User: The target is a competence protein from Planococcaceae, possibly just one domain of it.

Target sequence: MELDKHLVLWSLDKRSIYAVAGWYIKPFRSIILTSDGPIYSELKPSEVMQLFCVLHGASYKGREEATRILSNFRFNKKVPVMIASPDVAAFPTCSPSHLDCVWIFNQPMSFVEISETRTLIVFGDGQKLEVSVSVSLLEKQCSRMYSVIGYQMKQK

Starting design, a 77-residue minibinder: SKAEEVLEEELNKQPELTEEQKELLKELFKEVKKIGGIKLKERKFRIPFSMILSSKKISQEDFDEIINSAFEALENE

Computed backbone of the complex, before any changes:
Amino acid sequence: MELDKHLVLWSLDKRSIYAVAGWYIKPFRSIILTSDGPIYSELKPSEVMQLFCVLHGASYKGREEATRILSNFRFNKKVPVMIASPDVAAFPTCSPSHLDCVWIFNQPMSFVEISETRTLIVFGDGQKLEVSVSVSLLEKQCSRMYSVIGYQMKQK
Amino acid sequence: SKAEEVLEEELNKQPELTEEQKELLKELFKEVKKIGGIKLKERKFRIPFSMILSSKKISQEDFDEIINSAFEALENE
Repeated sequence: MELDKHLVLWSLDKRSIYAVAGWYIKPFRSIILTSDGPIYSELKPSEVMQLFCVLHGASYKGREEATRILSNFRFNKKVPVMIASPDVAAFPTCSPSHLDCVWIFNQPMSFVEISETRTLIVFGDGQKLEVSVSVSLLEKQCSRMYSVIGYQMKQK
Repeated sequence: SKAEEVLEEELNKQPELTEEQKELLKELFKEVKKIGGIKLKERKFRIPFSMILSSKKISQEDFDEIINSAFEALENE
């Protein structure tokens, strides 16, 4: 697996990454929403998440396991992950194995209901992103992500 | 196909879209058509479509009209 060095350098600016989702035009397999707009990667979304995690010193799998343990096994599925304490964390909108999964990063954002199953996420700079899940689910996942951040800060 | 023509017509109504963005969205539509059933195709199109247009001032009504028109045409093929 070959890494795109320009994508890697830019995507490591953790304050600029908003979301990671699937993309379907070869050779790209993911689209990444940033403060400078979308960029594309030949890595699949799971591989992008693994890259972010590894560049901060541990694998995605290790961070997923840490979330389960630190939550005292209260968070077991669709778990948020802390990538780089305290600023870089993300949660999935559904199972990471699903093609519709979107990873949402810890950025200033608000949720606007479109319907019971569709939500518009509005980021602090006004950029917008629609996801196929409810406001209630997003609020729950955000709350879980903030708990994970809190657990990590207590472990200092 | 008819659905692709409908998508192009709807995209051309949006003055904020560049020709590059229109071509990218048309190519994305062609690729997602190859995958699964109609509902899965629509969701796989909506998310990246939304990301491409994240900074554009396109109303939710116009966004939905583009998507719904194209996928309604696809469903009727």

What does the site look like?

Expert: The target offers a hydrophobic patch on its strands (A19, A21, I31, L33, L129), a greasy loop (W23, Y24, I25), a loop carrying L99 and D100, and the charged pair R118 and E130. The binder's helix 2 lies against the greasy loop, helix 3 reaches both loops and the patch, and helix 4 approaches the charged pair. All structures and outcomes here are model predictions, untested by experiment.

User: What happens with E31D/I52V, in binder helices 2 and 3?

Expert: It ranks far worse than the start, which remains the parent. E31 rests on target Y24 and I25, and I52 on target W23; the variant has no reliable pose. Both changes remove a carbon, perhaps leaving too little reach toward that loop, but this step cannot separate them.

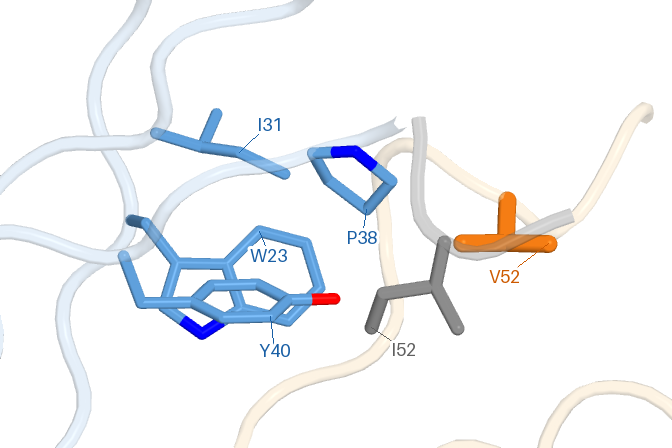
I52V near target W23, I31, P38 and Y40, with the old side chain gray, the new one orange and target residues blue. Each close-up shows one of several predicted models, with close polar atoms joined by dashes; a bond that most other predictions lack is treated as absent in the text.

User: And P48N, in helix 3?

Expert: This is predicted to bind better and becomes the parent. Proline only leans on target W23. Asparagine keeps that contact and hydrogen bonds to the backbone of target G22, which plausibly outweighs the packing that binder L28 and V32 lose on target Y24.

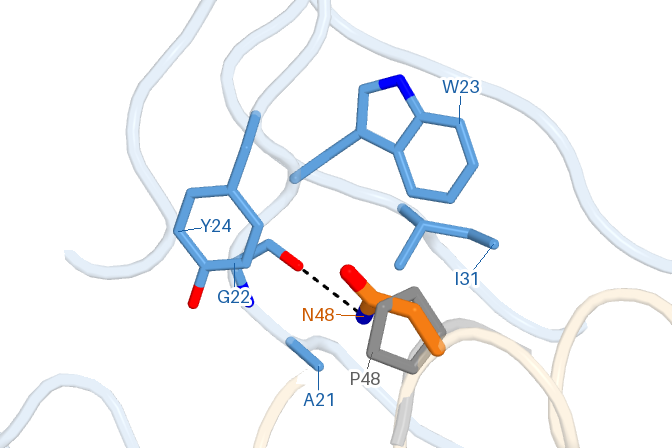
P48N with target G22, W23 and Y24.

User: How does E27P/E31P fare in helix 2?

Expert: The pair is predicted to be severely damaging and is dropped. Position 27 still meets target I25, but position 31 lets go of target Y24 and I25, and binder I35 leaves Y24 too. Proline cannot donate a backbone hydrogen bond, so the helix may be strained.

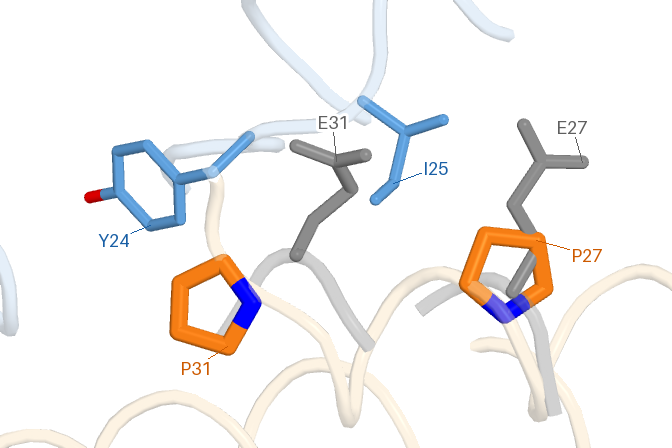
E27P/E31P beside target Y24 and I25.

User: What about L24I, earlier in that helix?

Expert: It ranks far below the parent and is not kept. L24 sits against target W23, whereas the isoleucine variant finds no dependable placement. Branching nearer the backbone could alter the fit, though the contacts offer no explanation.

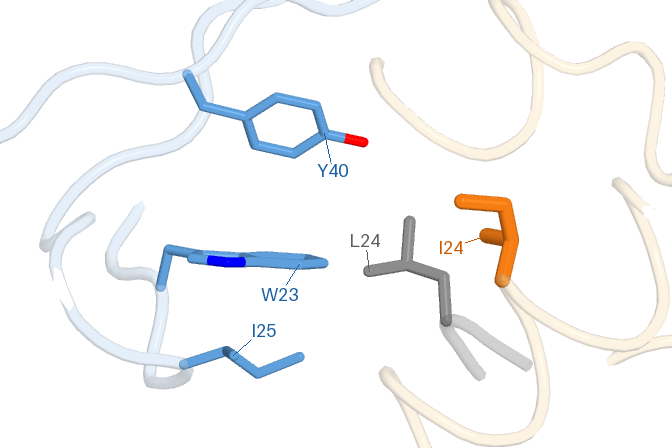
L24I, laid onto the earlier design's pose, near target W23, I25 and Y40.

User: Suppose L24I comes with I35K, in the loop after helix 2?

Expert: L24I/I35K is expected to enhance affinity and is the new parent. I24 meets target W23 as leucine does. K35 gives up the isoleucine's contact with target Y24, while binder L28, V32 and N48 settle onto that ring. Since L24I alone fares badly, I35K appears to make the difference, perhaps by letting its neighbours repack. Its effect without L24I is unknown.

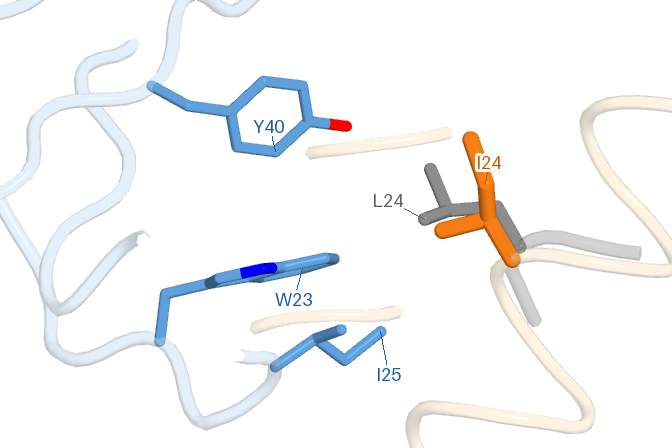
L24I with target W23, I25 and Y40.

User: What does E31D do by itself?

Expert: The model expects a much weaker binder, so E31 stays. Glutamate lies along target Y24 and I25, which aspartate only grazes, and binder L28, V32 and N48 all lose Y24. The charge is unchanged, so length is the likely issue.

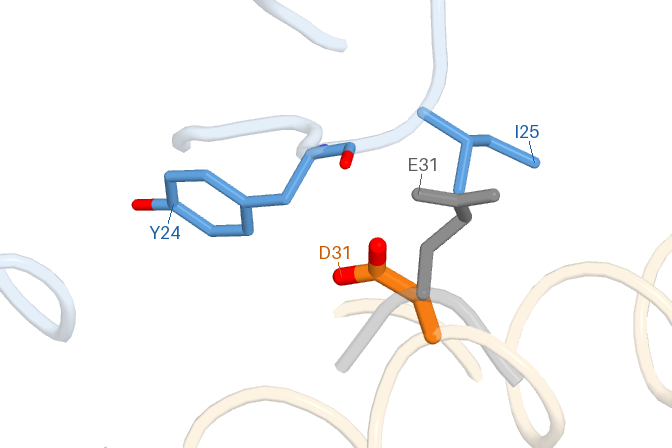
E31D next to target Y24 and I25.

User: And K44S/Q60E, in helices 3 and 4?

Expert: Together they rank far worse, and neither is kept. Serine hydrogen bonds to target D100 but gives up the lysine's packing on target Y24 and L99. E60 moves from target I114 to L120 and brings negative charge close to target E130. Lost packing, repulsion or both could be responsible.

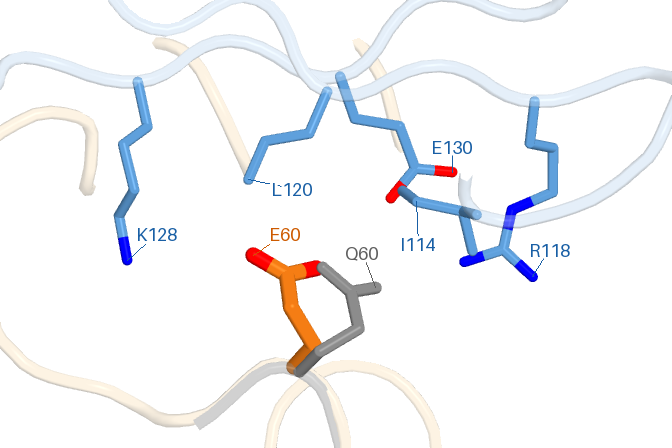
Q60E among target I114, R118, L120 and E130.

User: Binder R46, in helix 3, lies near target R118. What comes of R46D?

Expert: It is expected to reduce affinity sharply, and the parent stands. Despite the like charge nearby, R46 forms a salt bridge with target E130. Aspartate yields no trustworthy pose, possibly because it is short and would repel E130.

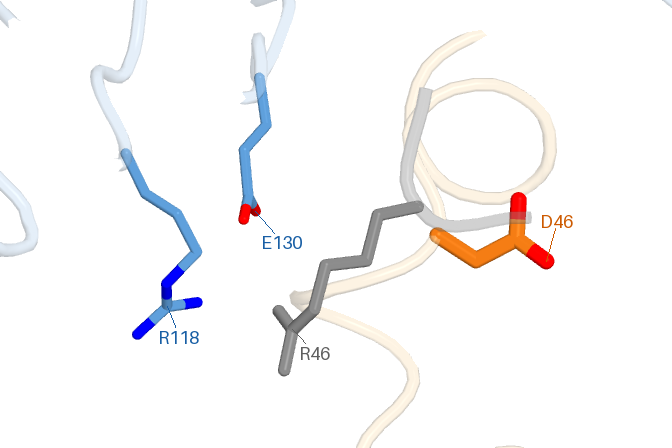
R46D with target R118 and E130.

User: How about M51Y, further along helix 3?

Expert: This change is predicted to bind far worse and is discarded. Methionine nestles among target A19, A21, I31, I32, L33 and L129. Tyrosine keeps I31 and L33 but shifts toward target W23 and P38, hydrogen bonding to Q127, while binder I24 and L28 come off W23. The rigid ring seems unable to follow the patch as a flexible chain does.

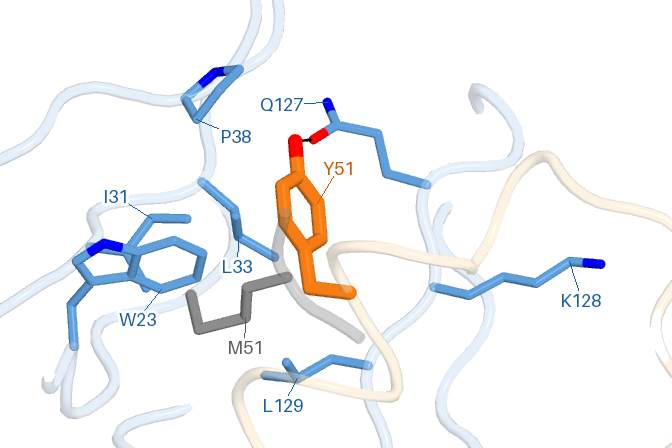
M51Y among target W23, I31, L33, P38 and Q127.

User: What of E27R/S55I, in helix 2 and the loop after helix 3?

Expert: The variant ranks far lower and is set aside. In the parent, E27 rests on target I25 and S55 just brushes target Q127. No convincing pose emerges with the charge reversal and the bulkier loop residue, and their effects cannot be told apart.

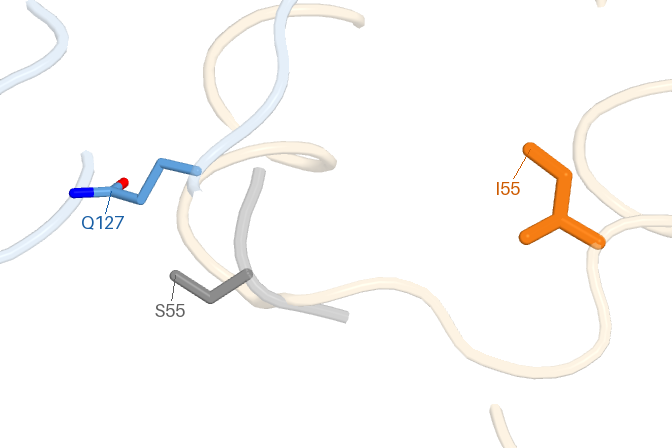
S55I, laid onto the earlier design's pose, beside target Q127.

User: What if position 46 is uncharged, with R46L?

Expert: Leucine is predicted to be highly damaging, so arginine stays. The salt bridge to target E130 becomes impossible, and the binder has no reliable placement. Aspartate and leucine both remove the like charge near target R118 without benefit, suggesting that arginine's reach and positive charge matter more.

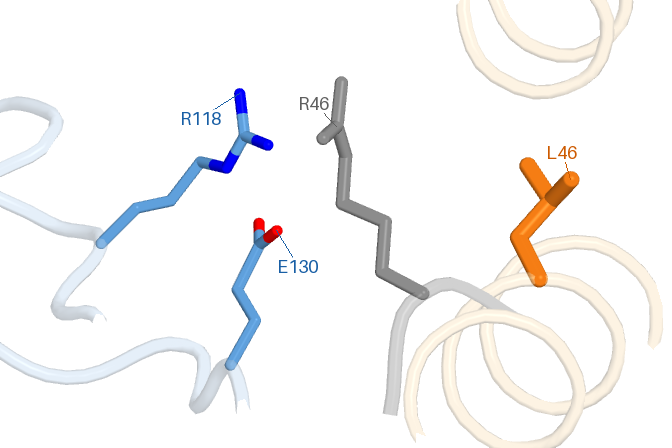
R46L near target R118 and E130.

User: And L40N/M51E, both in helix 3?

Expert: A far weaker binder is expected, and the parent is unchanged. L40 touches target D100 and M51 fills the hydrophobic patch, but the variant lacks a credible pose. Burying a glutamate in that patch would be costly, although L40N may contribute too.

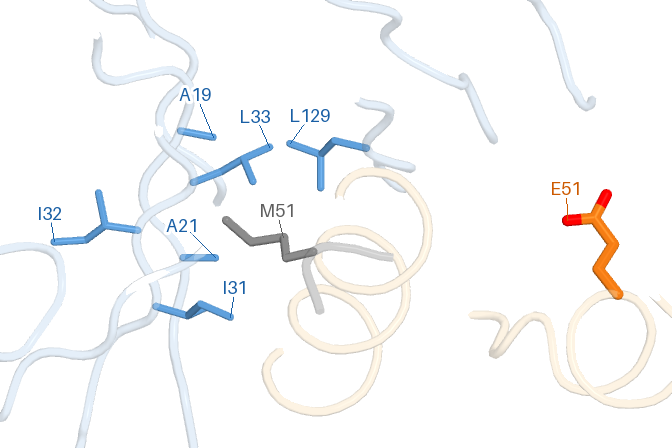
M51E, laid onto the earlier design's pose, among target A19, A21, I31, L33 and L129.

User: How does L40R/S55L turn out?

Expert: It ranks far worse and is not carried forward. R40 turns simple packing on target D100 into a salt bridge, and position 55 goes from grazing target Q127 to grazing K128. Meanwhile binder L28, K44 and I47 lose target Y24, L99 and D100 respectively. The new bridge apparently cannot make up for that, though neither change is isolated.

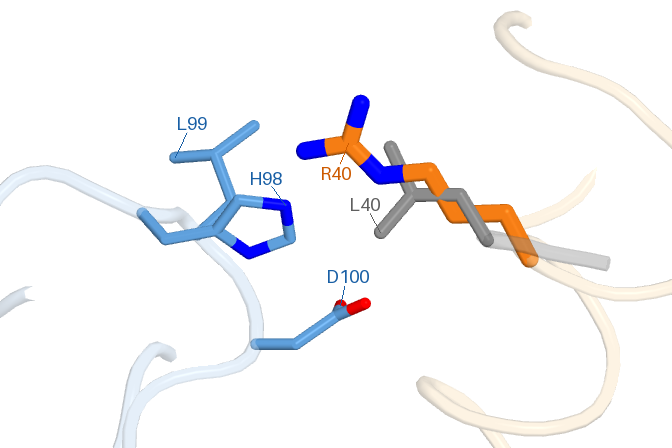
L40R with target H98, L99 and D100.

User: What about N48H, in helix 3?

Expert: Histidine is expected to reduce affinity greatly, so N48 remains. It preserves the hydrogen bond to target G22 and the packing on W23 and Y24, and also presses on G22. However, binder L28 loses target Y24 and I25, and binder E31 loses Y24. The larger ring may nudge helix 2 off the loop.

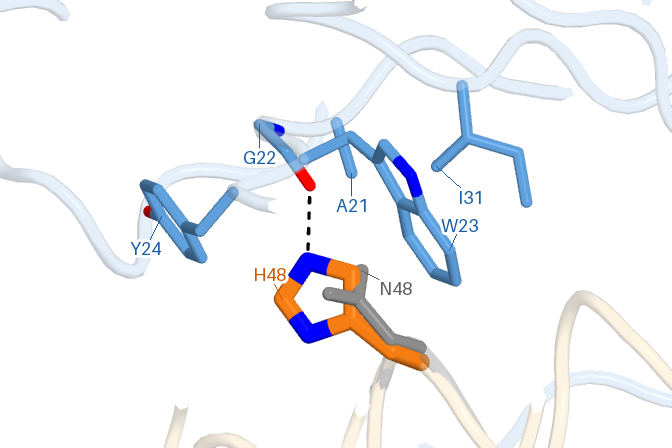
N48H against target G22, W23 and Y24.

User: And R43Y/S50Y, in the same helix?

Expert: The pair is predicted to bind much worse and is dropped. R43 forms a salt bridge with target D100 and touches S132, while S50 tucks against target L129 and E130, hydrogen bonding to the E130 backbone. The tyrosine variant has no dependable pose. Lost charge at 43 or crowding at 50 could explain it.

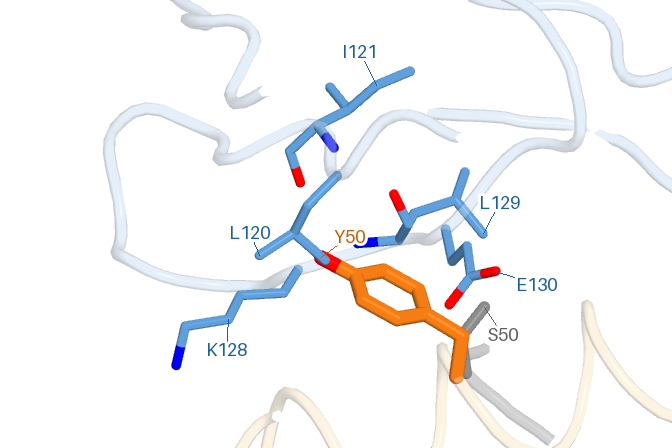
S50Y, laid onto the earlier design's pose, near target K128, L129 and E130.

User: What happens with K44L/F63V, in helices 3 and 4?

Expert: This is predicted to be advantageous and becomes the parent. Leucine keeps the lysine's contacts with target Y24 and L99 and adds D100, plausibly suiting those greasy neighbours. F63 only skims target E130, and valine makes no lasting contact. Binder K35 now reaches target Y24, binder L28 leaves Y24 and I25, and binder R46 trades its salt bridge for packing on target R118 and E130. That bridge thus seems dispensable, and neither change can take sole credit.

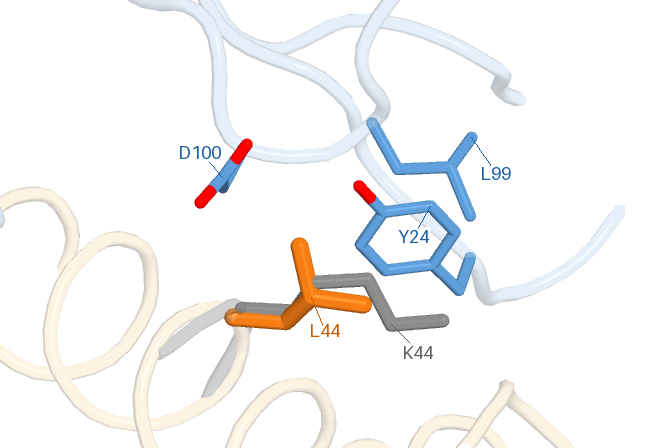
K44L with target Y24, L99 and D100.

User: How does R46L/S50P do on this parent?

Expert: It ranks far worse, and both changes are rejected. R46 lies on target R118 and E130, and S50 hydrogen bonds to the E130 backbone; the variant has no reliable pose. Proline removes the hydroxyl and may bend helix 3, but R46L already fares badly alone on the earlier parent.

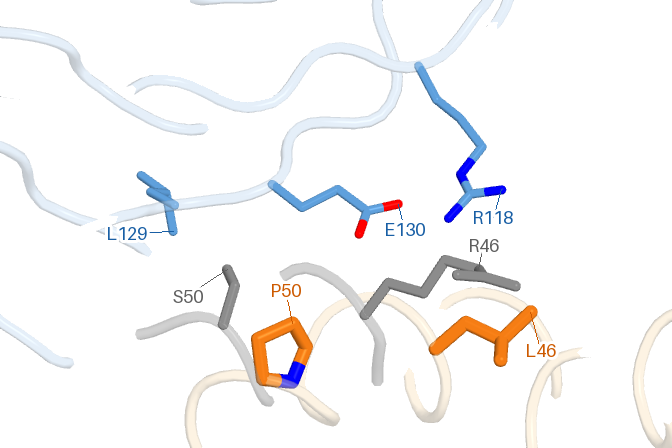
R46L/S50P near target R118, L129 and E130.

User: And L44H, in helix 3?

Expert: Histidine is predicted to bind worse, so leucine stays. It touches the same target residues, Y24, L99 and D100, and adds a hydrogen bond to the L99 backbone. Yet binder V32 loses Y24 and binder L40 loses D100, suggesting that the polar ring fits its surroundings less well.

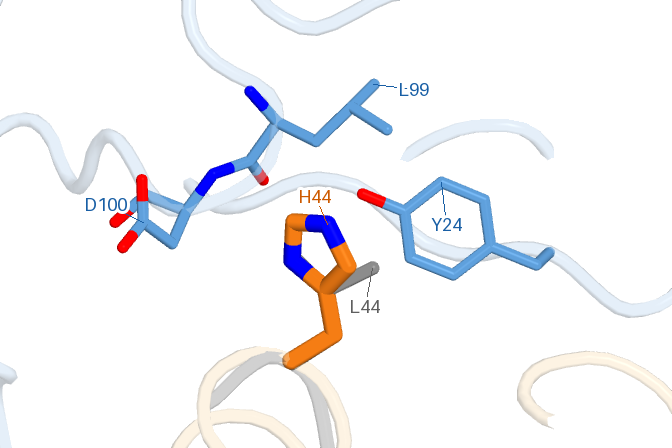
L44H beside target Y24, L99 and D100.

User: Which design comes out best overall?

Expert: The one carrying L24I/I35K/K44L/P48N/F63V, which ranks far better than the start and has a confidently predicted interface.

Final sequence: SKAEEVLEEELNKQPELTEEQKEILKELFKEVKKKGGIKLKERLFRINFSMILSSKKISQEDVDEIINSAFEALENE

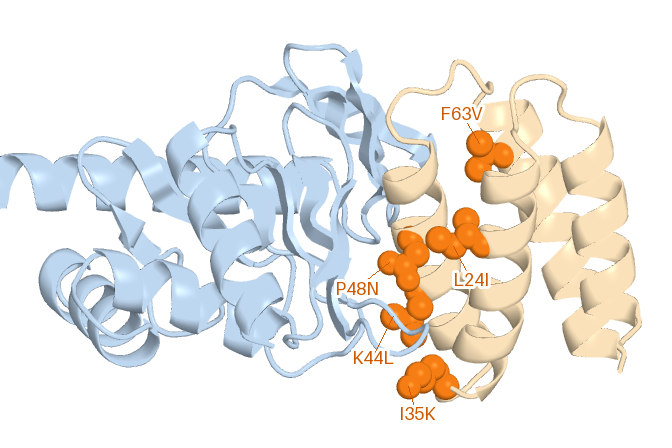
The whole final complex, with the target pale blue, the binder pale orange and side chains that differ from the start as orange spheres.

User: So what does this target want from a binder?

Expert: The predictions favor close cover of the target's W23, Y24 and I25 loop, supplied by binder I24, L28, V32 and I52 and the long chains of E27, E31 and K35. Isoleucine at 24 is favored only alongside K35. Position 31 prefers glutamate to aspartate, and 48 suits a compact asparagine that hydrogen bonds to target G22.

On helix 3, they favor flexible, hydrophobic M51 in the strand patch, leucine over histidine at 44 beside target Y24 and L99, and arginine at 46 beside target R118 and E130. Binder R43 pairs with target D100, small S50 and S54 hydrogen bond to the target backbone at E130 and K128, and D64 pairs with target R118, though none of these is varied alone.

They argue against rings at 48 or 51 and aspartate or leucine at 46. Less certainly, since the changes come in pairs, they disfavor prolines at 27, 31 or 50, a charge at 51 and bulk at 50 or 55. An added hydrogen bond or salt bridge is no guarantee of a better rank, particularly when packing is lost around it.